The target was a STAS/SEC14 domain-containing protein from bacteria.

Target sequence: MNTLKIKSHIYTSESDDNLYFVIAIFVDEEAIADFDSYATCLAQLKQSVTSAGTYFILTCSCGVFECAGIYQGIRVVHHAKTIEWIIHQPQPHRVFIFDADDYKEAVNYGIDQIK

Starting binder: GELNLIGKMRLTSKMLKQFRFKKNPNPDDPEKGDYYNIVLTTKKGSLSAEISKKQAEKIIKLLEKKGVKVEEVSEKEIEKLEKEARKSLYKFLQ

Modelled complex:
Amino acid sequence: MNTLKIKSHIYTSESDDNLYFVIAIFVDEEAIADFDSYATCLAQLKQSVTSAGTYFILTCSCGVFECAGIYQGIRVVHHAKTIEWIIHQPQPHRVFIFDADDYKEAVNYGIDQIK
Amino acid sequence: GELNLIGKMRLTSKMLKQFRFKKNPNPDDPEKGDYYNIVLTTKKGSLSAEISKKQAEKIIKLLEKKGVKVEEVSEKEIEKLEKEARKSLYKFLQ
Repeated sequence: MNTLKIKSHIYTSESDDNLYFVIAIFVDEEAIADFDSYATCLAQLKQSVTSAGTYFILTCSCGVFECAGIYQGIRVVHHAKTIEWIIHQPQPHRVFIFDADDYKEAVNYGIDQIK
Repeated sequence: GELNLIGKMRLTSKMLKQFRFKKNPNPDDPEKGDYYNIVLTTKKGSLSAEISKKQAEKIIKLLEKKGVKVEEVSEKEIEKLEKEARKSLYKFLQ
């Protein structure tokens, strides 16, 4: 099973010499999207804990879902004891499978750090 | 209130006060052996992160050019700073 972590991250952009703060998504200790094009929508991530659906967990950093060419969202499938992510965008296509209790804990912990 | 926050923020030069770091004390993990624990202190509060050695070195060079104080600190001090940073994290997302 894959490991989900939601963490604060600080980086320099390749496109400029500014510092940026992000709330970043790591699966198996790797970022799932580049930080210049994508940002995390915490509301979409939180909603995905409670129900299956398609969520714009990765979105454009400007807050418009289609801005970075993001048209499909992440498909989140709830199974008995696991939660599955099906990612078509950004490329490459990826499927991650999380323990459902670990998923809920990782998402809630990440959000609680913001409070 | 609502959790409609987009988790990205530009950190302007005027905000920056100090950058403190501790090189990874766990060299036996090849995937994590080259990371730094960092705390960036700003006018709004402090932010902490674990970042790769490559990214940390880029950030340090940038901050030195901007005249921001950069200091390596002990493991105990970075842990203290990380705890303080967690208390102020919400200020960066509103």

All structures here were computed rather than measured, so every effect on binding is a prediction.

The first mutant combined p.Arg10Phe, p.Leu11Glu and p.Ile51Leu. In the starting binder, Arg10 lay against target Asn18 and Tyr20, Leu11 touched target Leu19 and Phe21, and Ile51 met target His9. The mutant was less likely to bind, by the model, and the start remained the running best. Phe10 reached target Leu19, but Glu11 lost leucine's packing and its backbone hydrogen bond to that residue. A carboxylate probably suited this nonpolar patch poorly.

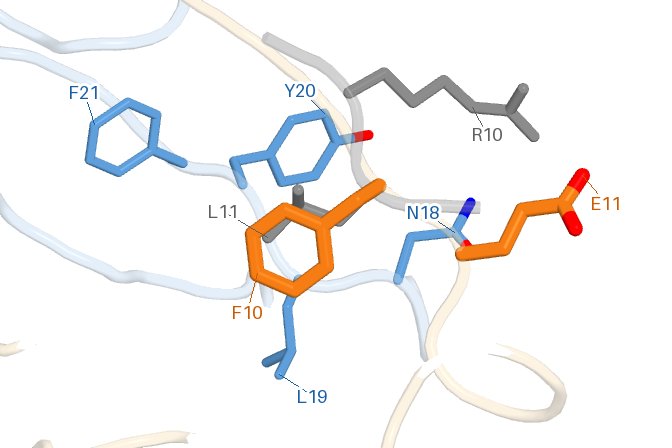
Edits p.Arg10Phe and p.Leu11Glu near target Asn18 to Phe21, with old side chains gray, new ones orange and target residues blue. The close-ups each come from a single predicted structure, whose polar contacts are dashed; a bond that most other predictions lack is treated as absent in the text.

The next mutant carried p.Met9Leu, p.Leu11Phe and p.Asp29Asn. Binder Met9 and Leu11 paired their backbones with target Phe21 and Leu19, respectively, while Asp29 had no lasting contact. The edits were predicted to be helpful, and this mutant became the running best. Both pairings survived, Leu9 added packing against target Phe21, and binder Lys8 gained a salt bridge to target Asp36. Leucine may have fitted the aromatic ring better, though no edit was tested alone.

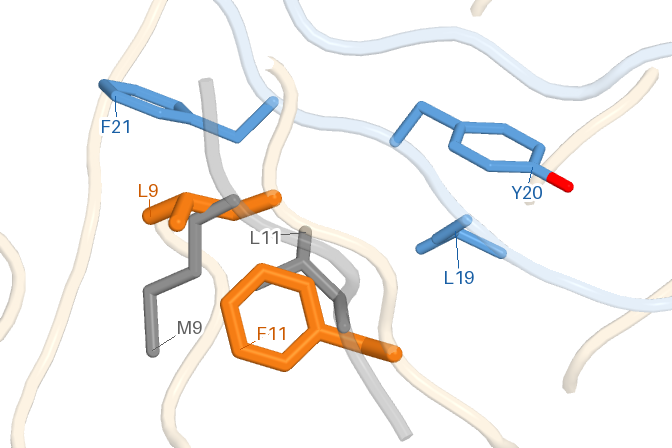
Edits p.Leu11Phe and p.Met9Leu beside target Leu19, Tyr20 and Phe21.

Edits p.Phe11Tyr and p.Lys66Pro altered the strand residue paired with target Leu19 and a helix lysine that formed a salt bridge with target Asp17. They were predicted to be harmful. The new tyrosine kept the backbone bond, but Pro66 lost the salt bridge. Proline, lacking an amide hydrogen, may also have disturbed the helix.

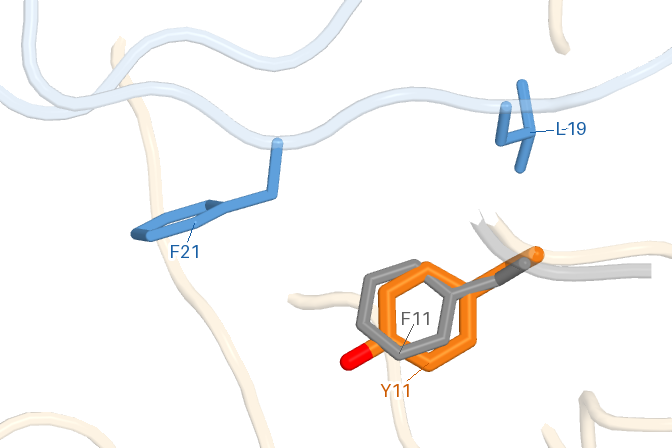
Edit p.Phe11Tyr with target Leu19 and Phe21.

Another mutant joined p.Leu5Val, p.Phe11Asn and p.Leu40Ile. Binder Leu5 had touched target Cys41, Thr59 and Gly63, Phe11 had paired with target Leu19, and Leu40 had spanned target Ile10 and Leu19. By the model, binding became far less likely. Val5 and Asn11 only grazed the target, Ile40 kept just target Ile10, and binder Leu9 lost its backbone bond. The strand pairing seemed to have come undone.

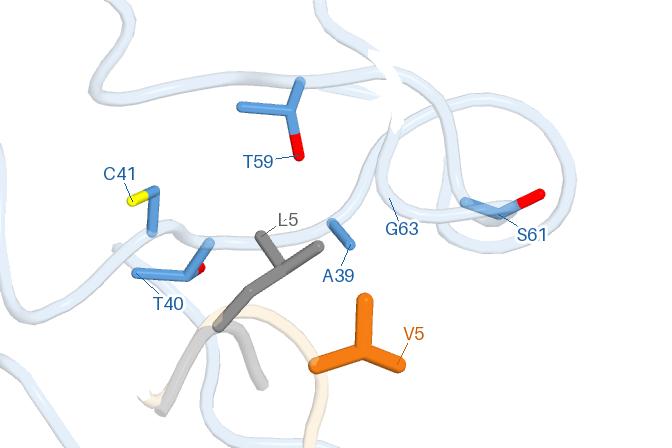
Edit p.Leu5Val near target Ala39, Thr40, Cys41 and Thr59.

With p.Leu5Ile and p.Ala49Tyr, the same loop leucine changed alongside a strand alanine that faced target Ser8, His9 and Ile10. The pair was predicted to be harmless, without improving on the running best. Tyr49 kept those neighbors and hydrogen-bonded to target Ser8, while Ile5 paired its backbone with target Leu42. The binder shifted and lost its salt bridge to target Asp36, so gains and losses may have canceled.

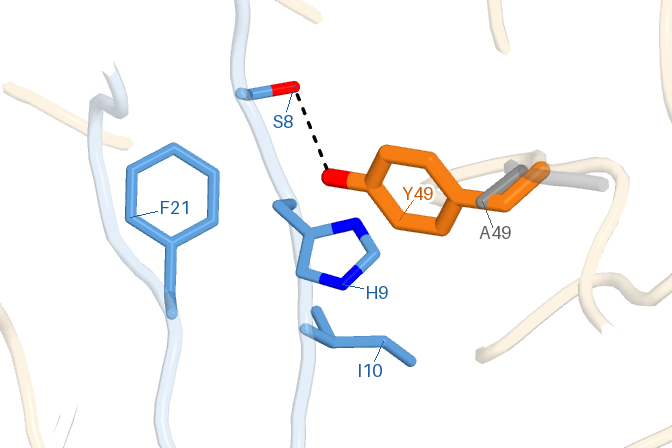
Edit p.Ala49Tyr beside target Ser8, His9 and Ile10, with the old binder superposed on the new pose.

Edits p.Arg10Lys and p.Leu93Ala replaced an arginine lying on target Asn18 and Tyr20 and a leucine touching target Ile114. The mutant was about as likely to bind, by the model, and was not kept. Lys10 preserved arginine's contacts, plausibly because both have long aliphatic stems. Ala93 let go of the target, suggesting that this contact was dispensable.

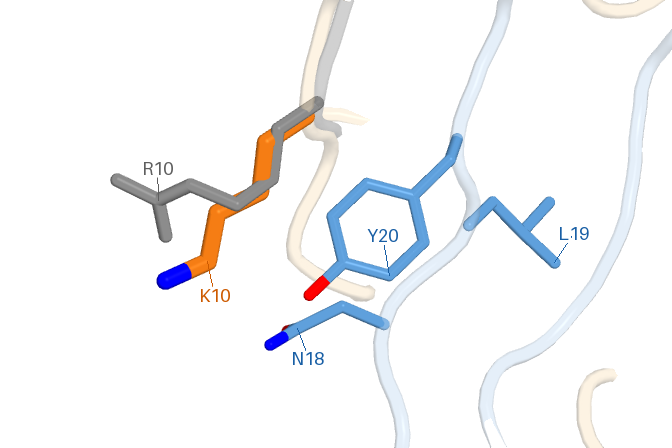
Edit p.Arg10Lys with target Asn18, Leu19 and Tyr20.

The following mutant brought together p.Ile6Tyr, p.Arg10Tyr and p.Ala49His. Binder Ile6 had rested on target Ile23 and Ile114, Arg10 on target Asn18 and Tyr20, and Ala49 on the target's Ser8 to Ile10 strand. The combination was predicted to be very harmful. No reliable binding arrangement emerged, so crowding by the new rings remained a conjecture.

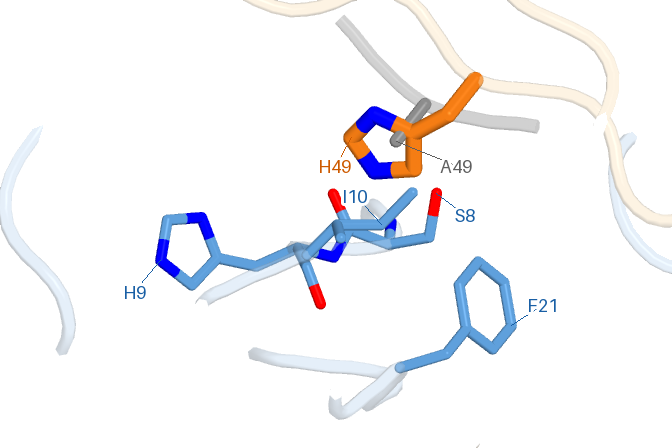
Edit p.Ala49His near target Ser8, His9, Ile10 and Phe21.

Edits p.Phe11Tyr, p.Ala49Gln and p.Leu89Trp changed the partner of target Leu19, the alanine beside target His9, and a helix leucine touching target Phe21 and Ile114. Binding was far less likely, by the model. The binder could not be placed with confidence, leaving no contacts to show which edit was responsible.

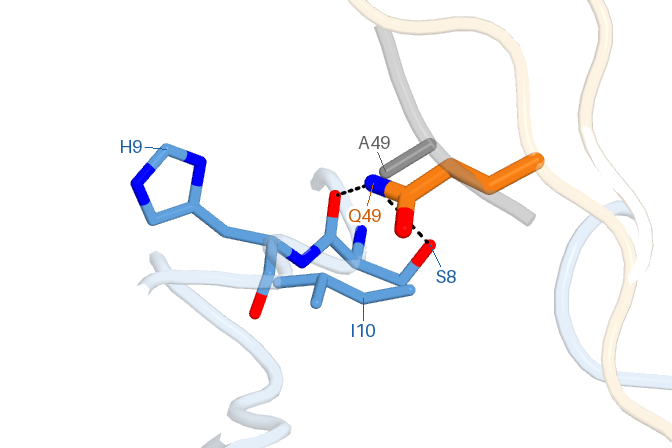
Edit p.Ala49Gln beside target Ser8, His9 and Ile10.

In the mutant with p.Leu47Ser and p.Ala49Glu, the old leucine had touched target Phe21 and the alanine target Ser8 to Ile10. These edits were predicted to be harmless, and the running best stood. Glu49 formed a salt bridge with target Lys7 and hydrogen bonds with target His9 and the Ile10 backbone. Those polar bonds perhaps offset the packing that the short Ser47 surrendered.

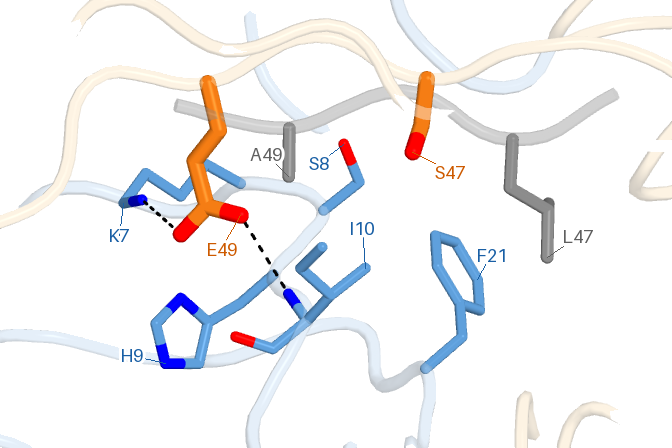
Edits p.Ala49Glu and p.Leu47Ser with target Lys7 to Ile10 and Phe21.

Next came p.Leu5Tyr, p.Leu40Asp and p.Ser48Gly. Binder Leu5 had lain by target Cys41, Leu40 had covered target Ile10 and Leu19, and Ser48 had only brushed the target. The predicted harm was large, and no dependable complex was obtained. A charge facing hydrocarbon side chains was a plausible cause, though glycine could also have loosened its strand.

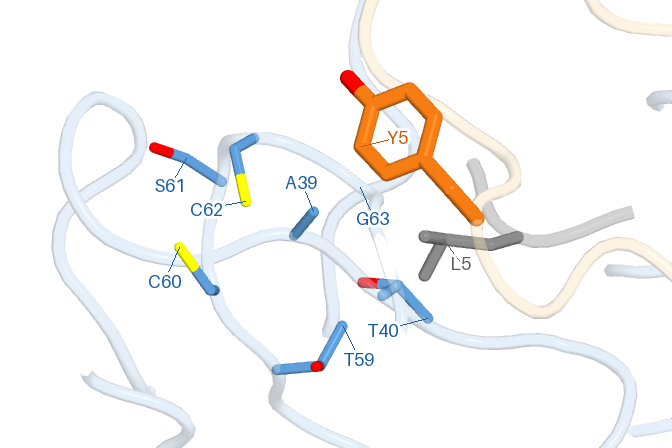
Edit p.Leu5Tyr near target Ala39, Thr40, Thr59 and Gly63.

Edits p.Ile6Val and p.Leu40Lys replaced the isoleucine on target Ile23 and Ile114 and the leucine on target Ile10 and Leu19. By the model, this mutant was much less likely to bind. Its position on the target was uncertain. Together with the aspartate result, this suggested that binder position 40 tolerated neither charge, although companion edits clouded both cases.

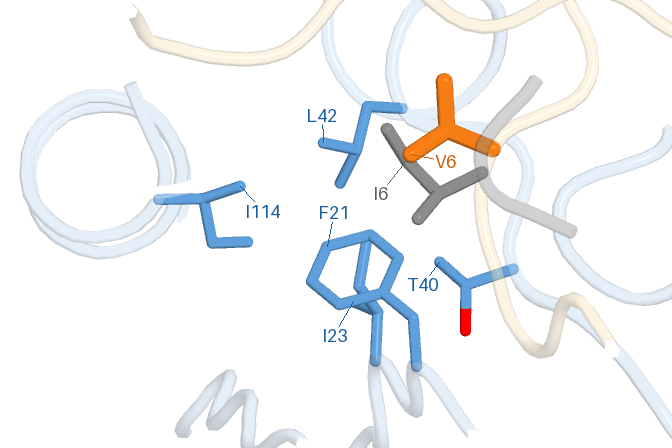
Edit p.Ile6Val among target Phe21, Ile23, Leu42 and Ile114.

Another mutant paired p.Ala49Ile, facing target Ser8 to Ile10, with p.Leu62Ala, where leucine had leaned on target Asp17. It was less likely to bind, by the model. Ile49 additionally reached target Phe21, but Ala62 lost leucine's contact, and the binder shifted, giving up its salt bridge to target Asp36. Either added strand bulk or reduced helix packing could have moved it.

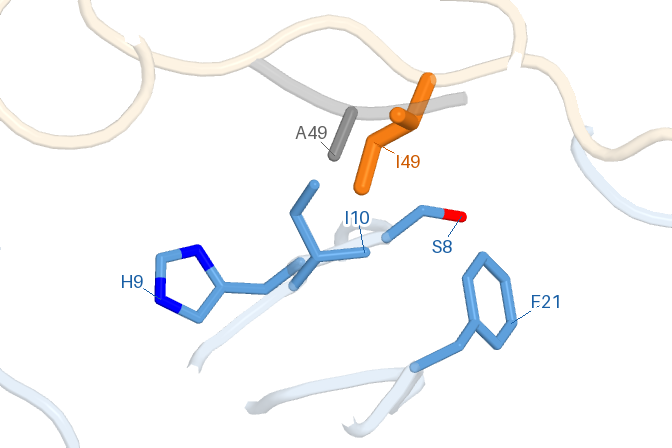
Edit p.Ala49Ile against target Ser8, His9, Ile10 and Phe21.

Edits p.Leu5Ile, p.Leu40Ile and p.Arg86Pro involved the leucine by target Cys41, the leucine on target Ile10 and Leu19, and a helix arginine skimming the target's C-terminus. Together they were predicted to be very harmful. Ile5 again bonded to the backbone of target Leu42, and Ile40 again missed target Leu19. That gap, or strain from proline in the helix, may have been responsible.

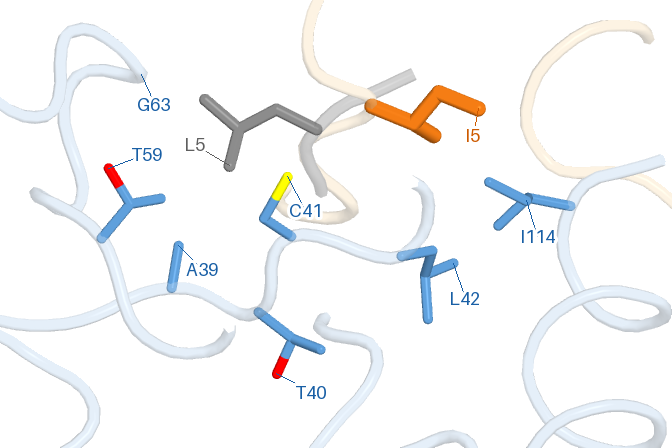
Edit p.Leu5Ile near target Cys41, Leu42, Thr59 and Gly63.

The next mutant held p.Lys8Asn, p.Phe11Asn and p.Lys66Ser. Binder Lys8 and Lys66 had formed salt bridges with target Asp36 and Asp17, respectively, and Phe11 had paired with target Leu19. The model made binding far less likely and offered no trustworthy pose. Short, neutral side chains could not form those bridges, which probably contributed.

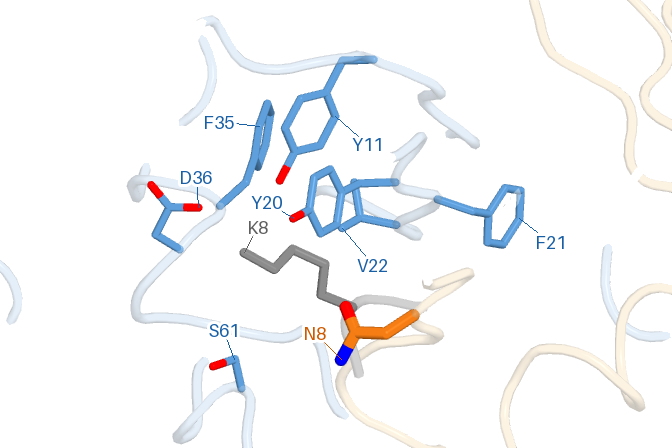
Edit p.Lys8Asn near target Tyr20, Val22 and Asp36, with the mutant superposed on the earlier design's pose.

Edits p.Leu16Ile and p.Leu89Phe exchanged a loop leucine on target Leu19 and the helix leucine on target Phe21 and Ile114. They were predicted to be helpful, and both entered the running best. Each new residue kept the same partners, while binder Arg86 gained contact with target Lys115. Phe89 may have filled its space more fully, but the contacts explained little.

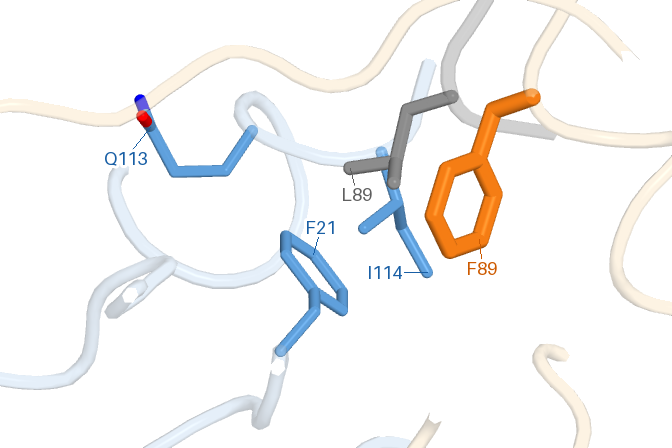
Edit p.Leu89Phe beside target Phe21, Gln113 and Ile114.

On that background, p.Leu40Gln and p.Ala49Gly changed two binder residues that touched target Ile10, the leucine also reaching target Leu19. The mutant was less likely to bind, by the model. Gln40 retained only target Ile10, and Gly49 made scant contact. Thinner nonpolar cover over the target's strands was a likely reason.

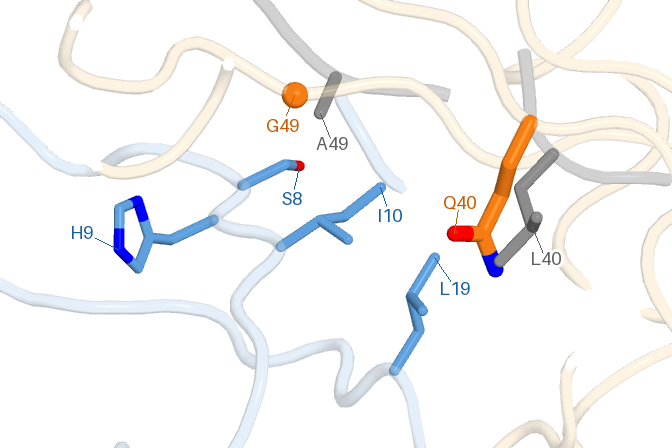
Edits p.Ala49Gly and p.Leu40Gln with target Ser8, His9, Ile10 and Leu19.

Edits p.Leu5Phe and p.Ala49Val followed. Binder Leu5 by then lay on target Ala39, Thr59 and Gly63, and Ala49 still faced target Ser8 to Ile10. By the model, the mutant was more likely to bind, and it became the running best. Phe5 settled on target Ile23 and Ile114, binder Ile6 moved to target Cys41, and Val49 added target Phe21. Better hydrophobic packing probably helped, although Ile49 had made the same contacts as Val49 in a mutant predicted to be harmful.

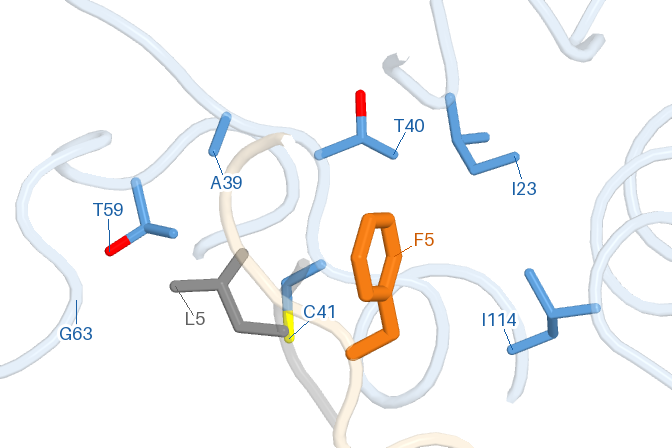
Edit p.Leu5Phe among target Ile23, Ala39, Cys41 and Ile114.

Edits p.Phe5Leu and p.Leu47Val replaced the ring on target Ile23 and Ile114 and shortened a strand residue on target Phe21. The pair was predicted to be harmful. Val47 kept its partner, while Leu5 returned toward target Ala39, Cys41 and Gly63, leaving the two target isoleucines to binder Ile6. This suggested that phenylalanine covered them better, though Val47 could have shared the blame.

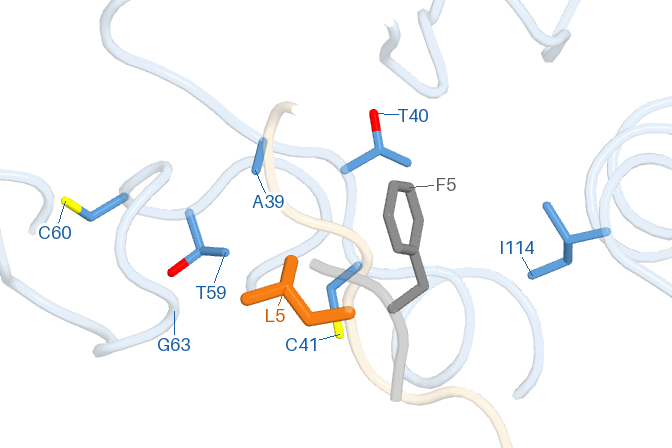
Edit p.Phe5Leu near target Ala39, Cys41, Gly63 and Ile114.

The overall best design carried p.Leu5Phe, p.Met9Leu, p.Leu11Phe, p.Leu16Ile, p.Asp29Asn, p.Ala49Val and p.Leu89Phe. By the model, it was far more likely to bind than the start, and its interface was predicted with confidence.

Final binder: GELNFIGKLRFTSKMIKQFRFKKNPNPDNPEKGDYYNIVLTTKKGSLSVEISKKQAEKIIKLLEKKGVKVEEVSEKEIEKLEKEARKSFYKFLQ

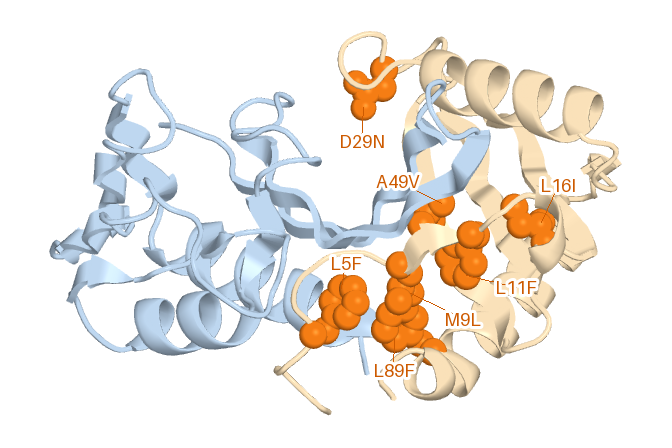
The whole final complex, with the target pale blue, the binder pale orange and side chains that differ from the start as orange spheres.

The predictions favored a binder whose backbone at positions 9 and 11 paired with target Phe21 and Leu19, surrounded by nonpolar packing. In the best design, Leu9, Leu47, Val49 and Phe89 gathered around target Phe21, Ile16 and Leu40 covered target Leu19, and Phe5 lay on target Ile23 and Ile114. Binder lysines at 8 and 66 complemented target Asp36 and Asp17. Position 10 accepted lysine as well as arginine, and position 49 accepted tyrosine or glutamate where they found polar partners.

The predictions disfavored mutants with polar or charged residues at binder position 11, any tested replacement of Leu40, proline in a helix, or loss of the bridging lysines. Because every mutant combined edits, these preferences were inferences, but each predicted gain came with nonpolar exchanges at the interface that left the strand pairing intact.